# Minibinder design against a TH1 domain-containing protein

Target, a TH1 domain-containing protein from Euteleostomi: MAVIGENRGWLNNIEGSPRLFLLTKNNFVLADQKTGQVKASVPLPDLTSVSVSTQSDGFFALKLKEGSASAAKGDFLLNSEHLIEIITKLHRTWTTAADKDQINIDISDEFLVQFKQDKVCVKFIQGGPKNGTSAACKRKNNRLLEVSVPSSP

Starting binder: SLLERYVNRVALQIFKEFVLKFKNKSKFLNLLEDFREKAKNSSDPEKAVKEFRSKLEYLIEQQ

Structure prediction before any mutation:
Amino acid sequence: MAVIGENRGWLNNIEGSPRLFLLTKNNFVLADQKTGQVKASVPLPDLTSVSVSTQSDGFFALKLKEGSASAAKGDFLLNSEHLIEIITKLHRTWTTAADKDQINIDISDEFLVQFKQDKVCVKFIQGGPKNGTSAACKRKNNRLLEVSVPSSP
Amino acid sequence: SLLERYVNRVALQIFKEFVLKFKNKSKFLNLLEDFREKAKNSSDPEKAVKEFRSKLEYLIEQQ
């Protein structure tokens, strides 16, 4: 089991929350970083694709198979400076658990995620806070989430 | 550490530039993780990055 801390996750809320990412042989798990409360436990075969932002250093989405039991929770938008470690370990474990060669990976400055009943377009734009340590998320409407990313390292 | 942050940032840039160019993404991801680990201990991390990019370009040409 791998445990990766210092992540932020958007599960049906406007503000990202600190999350632990846990990876077992058969599931990935998102837990509250402070309390350890499990917020989601997803069988790896329910994961279909990973989308990664061209415009940021750490935003990605884990997208679920439509019609799966896990899909009722929606997709997961994550931000992590451990993105490479997460994707590498996830892909390695996923290929075994799903009995497939490769997960679909998409690189884009916008992607669709399911939040509750809504398919939300997540758009990444330059021009976040001048200090550059946090992205700002603004829900413009039920179909659009704008993420303003810092322009610096 | 500053070296770890530099290597992780460069690794993410390399991931975004190359992952879709590799037919075998598992091979690419394994090469990238190996690079990340080795570069964090390198006496010349900028040279390590340059050599790794050249290796990836060569491998893409051969596939």
């Amino acid at each position: 089991m791998a445990v990766i801390g210092e992540n932020r996750g958007w599960l049906n809320n406007i503000e990202g929350s600190p999350r632990l990412f846990l990876l077992t042989k058969n599931n990935f798990v998102l837990a509250d970083q402070k309390t350890g409360q499990v917020k989601a436990s997803v069988p790896l075969p329910d994961l279909t694709s990973v989308s990664v932002s061209t415009q940021s250093d750490g935003f990605f989405a884990l997208k679920l198979k439509e019609g799966s039991a896990s899909a009722a929770k929606g997709d997961f938008l994550l931000n992590s400076e451990h993105l490479i470690e997460i994707i590498t370990k996830l892909h390695r474990t996923w290929t075994t658990a799903a009995d497939k060669d490769q997960i679909n990976i998409d690189i884009s400055d916008e992607f669709l995620v399911q939040f509750k009943q809504d398919k939300v377009c997540v758009k990444f734009i330059q021009g976040g806070p001048k200090n550059g340590t946090s992205a700002a998320c603004k829900r413009k409407n039920n179909r659009l989430l704008e993420v303003s990313v810092p322009s610096s390292p | 550490s500053l070296l770890e942050r530099y290597v992780n940032r460069v690794a993410l840039q390399i991931f975004k530039e190359f992952v879709l160019k590799f037919k075998n993404k598992s091979k690419f991801l394994n090469l990238l993780e190996d690079f990340r680990e080795k570069a964090k201990n390198s006496s010349d991390p900028e040279k390590a990055v340059k050599e790794f990019r050249s290796k990836l370009e060569y491998l893409i040409e051969q596939q």

All structures were modeled, and each statement about binding is a prediction from the modeled interface, not a measurement.

## 1. K16T/K25Y

The paired replacement K16T/K25Y was expected to leave affinity about the same. In helix 1, binder K16 had hydrogen-bonded to the backbone of target S53 and S56, whereas T16 rested against target T54 and I107. In helix 2, Y25 kept the lysine's contacts with target Q102 and I105, reached H91 and I103, and hydrogen-bonded to the I103 backbone. Gains and losses may have balanced. The starting design remained the incumbent.

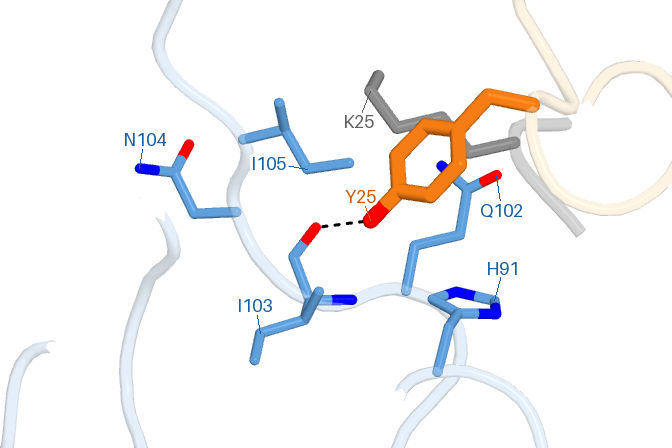
K25Y, with the old side chain in gray, the new one in orange, and target H91, Q102, I103, N104 and I105 in blue. Each close-up shows one of several predicted models, with close polar atoms joined by dashes; the text follows the consensus of the predictions, so the two can differ.

## 2. V19S

V19S was expected to reduce affinity. The helix 1 valine had lain against target I105 and I107, but serine only grazed I107. A small polar side chain probably covered these isoleucines poorly, and new contacts elsewhere did not compensate. The candidate was dropped.

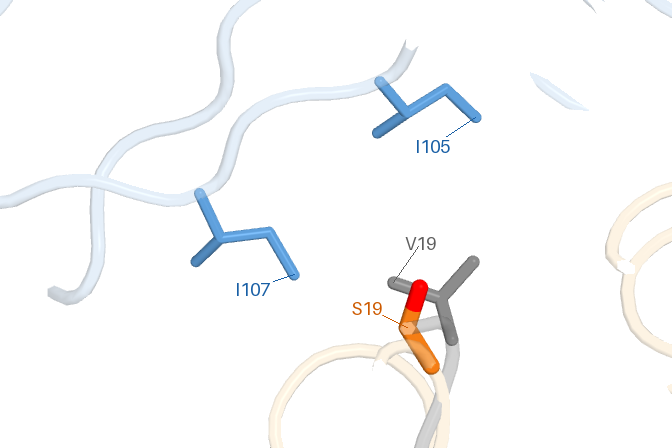
V19S beside target I105 and I107.

## 3. L32K

For L32K, a large reduction in affinity was expected. Both side chains reached from helix 2 to target I84, so the contact itself survived. The likely cost was placing a charge against a hydrophobic surface. The binder kept L32.

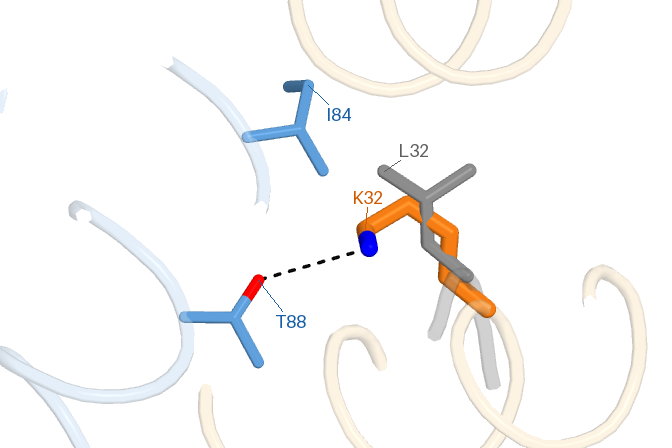
L32K with target I84 and T88.

## 4. R9K

R9K made no appreciable difference to expected affinity. The helix 1 arginine had only brushed target D57 and P153, while lysine formed a salt bridge with D57. Charge pairs often gain little over contact with water, which may have applied here. The incumbent stood.

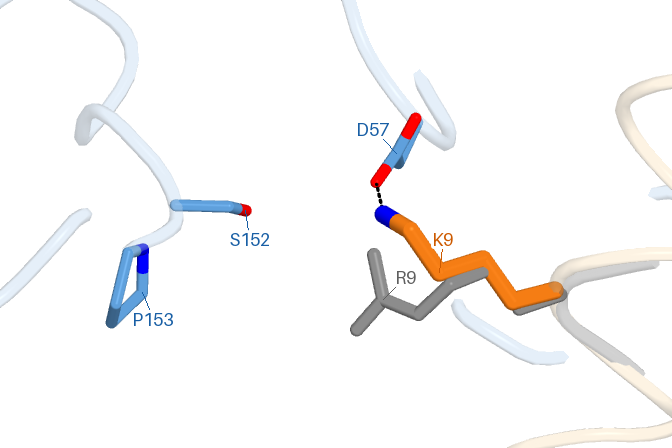
R9K near target D57, S152 and P153.

## 5. L29R

The replacement L29R was expected to reduce affinity sharply and was not kept. The helix 2 leucine had leaned on target H91. The arginine could not be placed reliably, so its contacts were unknown, though a long charged side chain plausibly fitted this site badly.

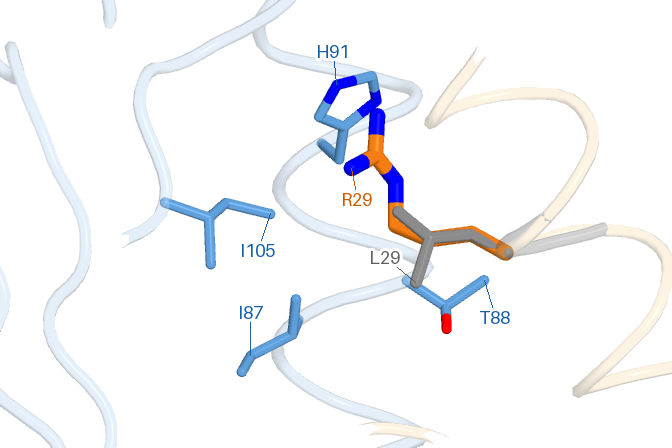
L29R laid onto the earlier design's pose, with target I87, T88, H91 and I105.

## 6. V19Y

V19Y was expected to enhance affinity, and this candidate became the incumbent. Tyrosine met target I105 and I107 as valine had, but its broad ring probably covered them more fully. Neighboring contacts shifted too: binder F15 exchanged target I87 for I107, binder A11 met target I84, and binder R5 formed a salt bridge with target E81. The same gains had appeared with V19S, so they were unlikely to explain the outcome alone.

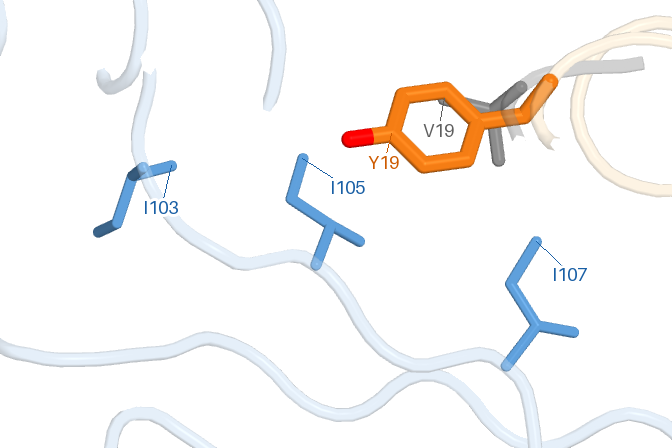
V19Y beside target I103, I105 and I107.

## 7. K27L

With K27L, expected affinity was essentially unchanged. Neither side chain at this helix 2 position made lasting contact with the target, which probably explained the indifference. The replacement was not carried forward.

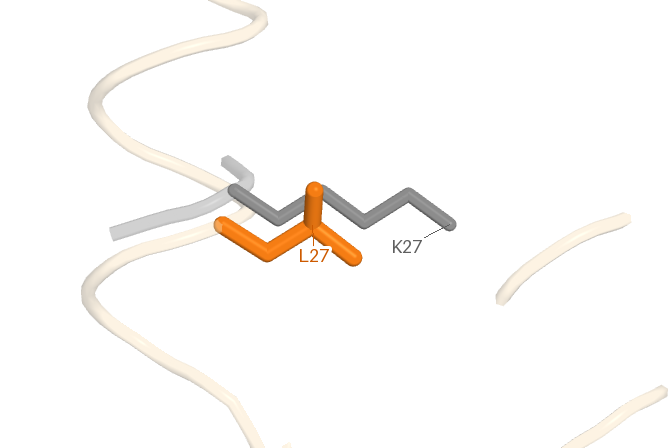
K27L, with no target residue close enough to be drawn.

## 8. L32A

L32A was expected to reduce affinity greatly. Leucine had sat against target I84, which alanine hardly reached. Together with L32K, this suggested that the position needed both bulk and hydrophobicity: lysine had the reach but carried a charge, and alanine was nonpolar but short. The incumbent was retained.

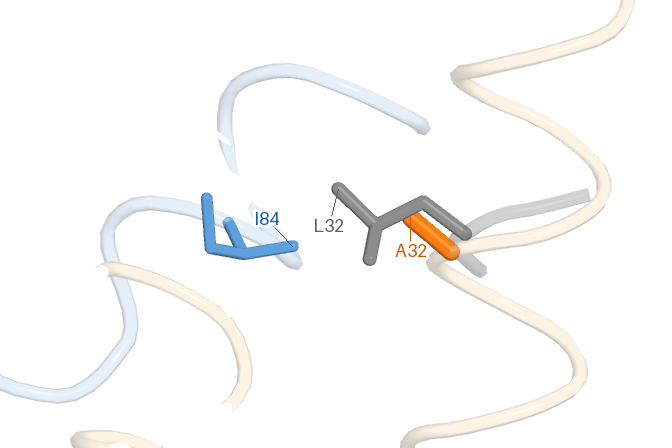
L32A next to target I84.

## 9. K40R/E61A

Together, K40R/E61A were expected to enhance affinity, and both entered the incumbent. Neither binder position 40 in helix 2 nor 61 in helix 3 touched the target steadily, before or after. Elsewhere, binder L29 gained contact with target I105, binder L32 met target T88, and the backbone of binder K25 hydrogen-bonded to target Q102. An indirect effect on the helices was possible, but the contacts did not establish a cause or single out either replacement.

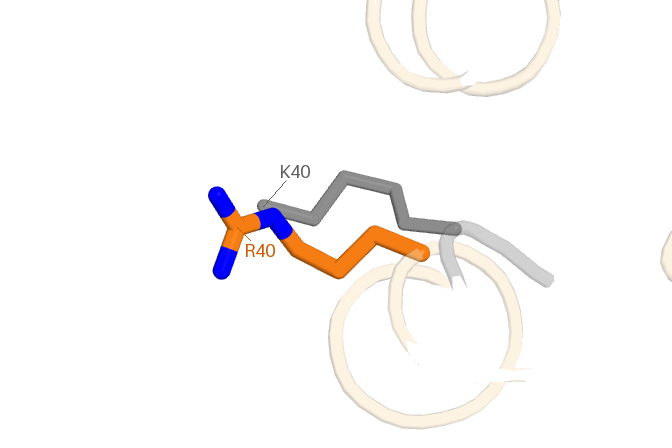
K40R, with no target residue near enough to show.

## 10. L12N/K50R

Affinity was expected to hold steady with L12N/K50R. Binder L12 in helix 1 had contacted target D57 and I84, and asparagine instead hydrogen-bonded to the D57 backbone, perhaps an even trade. Binder position 50 in helix 3 had no persistent target contact with either side chain. Neither replacement was adopted.

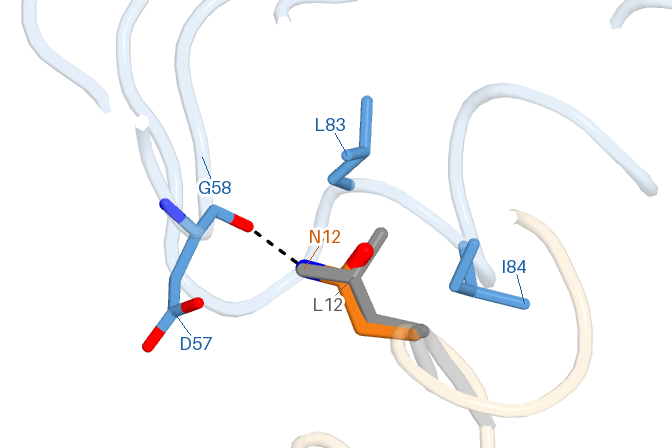
L12N with target D57, G58, L83 and I84.

## 11. Y19F

A reduction in affinity was expected for Y19F. Phenylalanine still lay against target I105 and I107, although binder L29 lost its contact with I105. Because the replacement removed only a hydroxyl, that group appeared to matter, but no hydrogen bond was seen that would explain why. Tyrosine stayed.

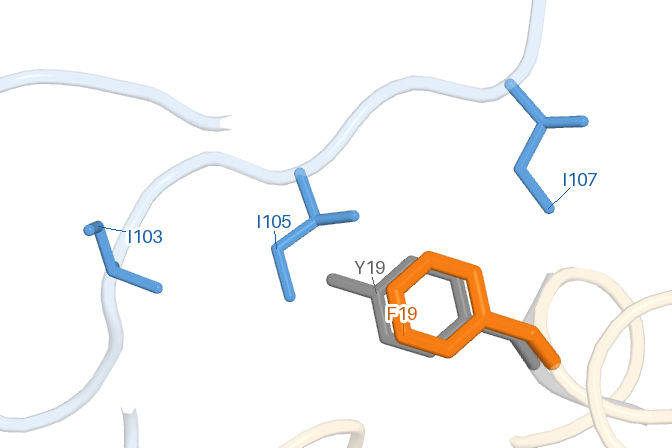
Y19F beside target I103, I105 and I107.

## 12. Y19W/R36K

The candidate Y19W/R36K was expected to reduce affinity substantially and was set aside. Tryptophan kept the contacts with target I105 and I107. In helix 2, binder R36 had formed a salt bridge with target E85 despite the nearby positive charge of target K89, whereas lysine lay against target I84. Binder S26 also lost its hydrogen bond to target H91. The larger ring, the missing salt bridge or both could have been responsible.

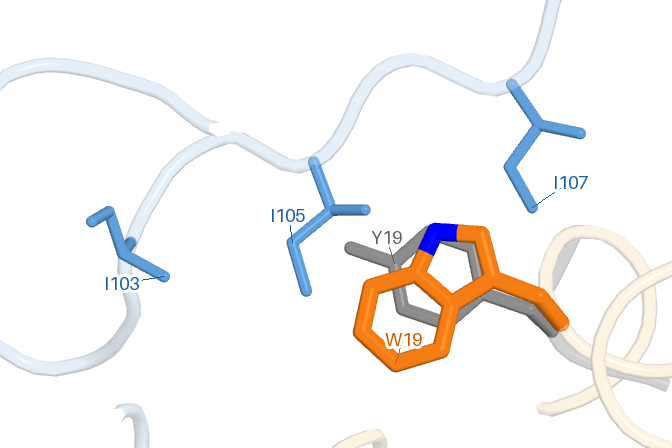
Y19W with target I103, I105 and I107.

## 13. L12N

On its own, L12N left expected affinity about where it had been. This time the asparagine only skimmed target D57, G58, L83 and I84, without the backbone hydrogen bond of candidate 10. That bond therefore seemed unnecessary as compensation, and the leucine's contacts probably contributed little. The incumbent kept L12.

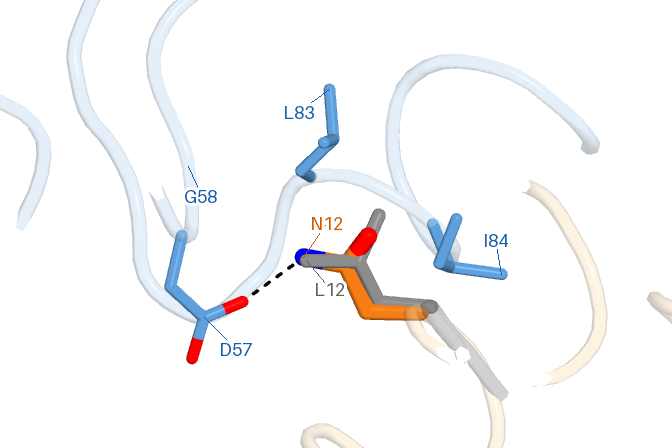
L12N near target D57, G58, L83 and I84.

## 14. R5K/K25T

R5K/K25T brought a steep reduction in expected affinity, and neither replacement was kept. Binder K5 preserved the helix 1 salt bridge with target E81. Binder T25 retained the lysine's contacts with target Q102, added a hydrogen bond to it and touched target H91. However, neighboring binder S26 lost its hydrogen bonds to target H91, D101 and Q102. Disruption of that network was a plausible cause, though it could not be assigned to either replacement.

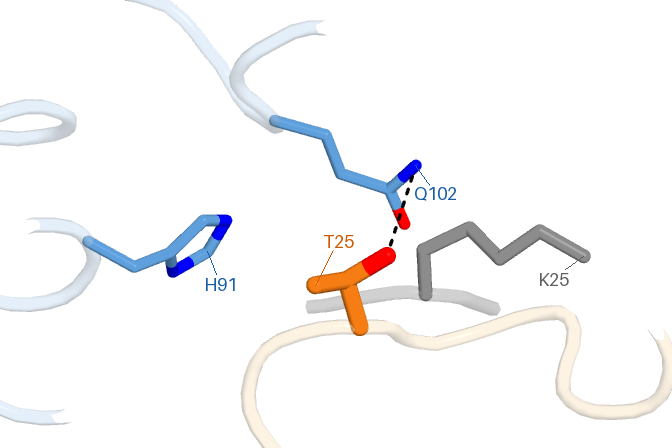
K25T beside target H91 and Q102.

## 15. K16L/N30D

K16L/N30D was expected to enhance affinity, and the pair joined the incumbent. Binder K16 had hydrogen-bonded to the backbone of target S56 and formed a salt bridge with target D57. Leucine instead settled against target T54, S56 and I107, extending the nonpolar face formed by binder F15 and Y19. In helix 2, binder N30 had simply touched target R92, whereas aspartate formed a salt bridge with it. Either the hydrophobic coverage or the charge pairing could have helped, and the two were not tested separately.

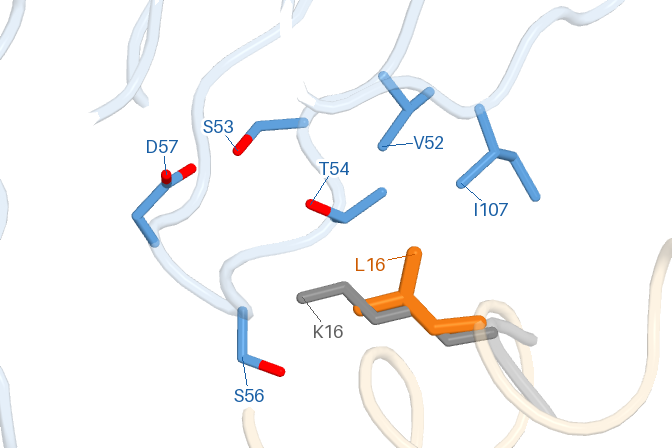
K16L with target V52, S53, T54, S56, D57 and I107.

## 16. K25A/E33N

For K25A/E33N, affinity was expected to be greatly reduced. Binder K25 had rested on target Q102, and binder E33, also in helix 2, had hydrogen-bonded to target T88 while contacting T88 and K89. Neither shorter side chain held a steady target contact, and the binder adopted a different pose. One or both original residues may have helped position the helix. The incumbent was unchanged.

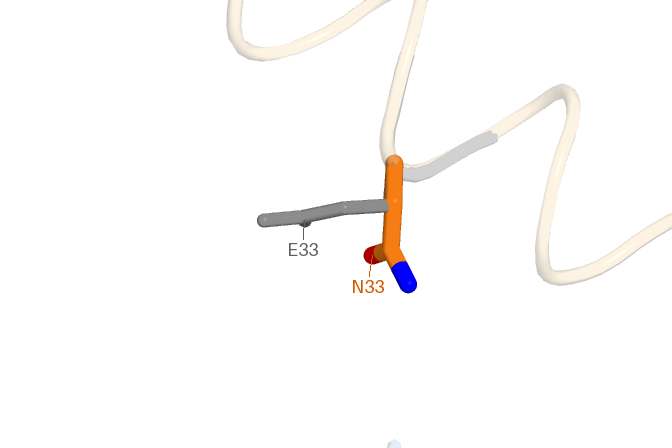
E33N, with the old binder laid onto the new pose and no target residue close enough to be drawn.

## Final design

The best design was candidate 15, carrying K16L/V19Y/N30D/K40R/E61A. Its predicted affinity was far above that of the start, and its interface was modeled with confidence.

Final binder: SLLERYVNRVALQIFLEFYLKFKNKSKFLDLLEDFREKARNSSDPEKAVKEFRSKLEYLIAQQ

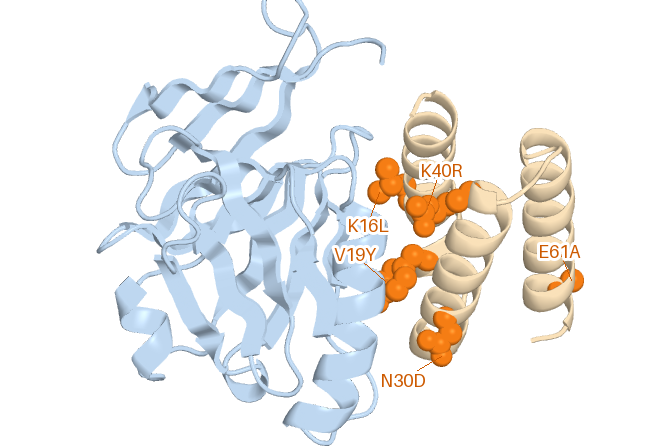
The whole final complex, with the target in pale blue, the binder in pale orange and the side chains that differ from the start as orange spheres.

## What the predictions favored

On binder helix 1, the predictions favored a hydrophobic face of F15, L16 and Y19 across target V52, I84, I105 and I107, although F15 was never varied. At binder position 19, tyrosine was preferred to valine, serine and phenylalanine. On helix 2, they favored leucine at position 32, against target I84, and at position 29, against target T88 and H91.

Polar contacts surrounded this core. Binder R5, D30 and R36 paired with the opposite charges of target E81, R92 and E85, respectively. Binder S26 hydrogen-bonded to target H91 and D101, binder E33 did so to target T88, and binder K25 lay against target Q102. Support for these residues and for binder L16 was less direct, since none was varied alone. Binder positions 9, 12, 27 and 50 tolerated the replacements tried, while R40 and A61 were favored as a pair without steady target contact.

The clearest things to avoid were a positive charge at binder position 29 or 32, a very short side chain at 32, and a small polar one at 19. The paired replacements also argued, less firmly, against disturbing the polar contacts along helix 2.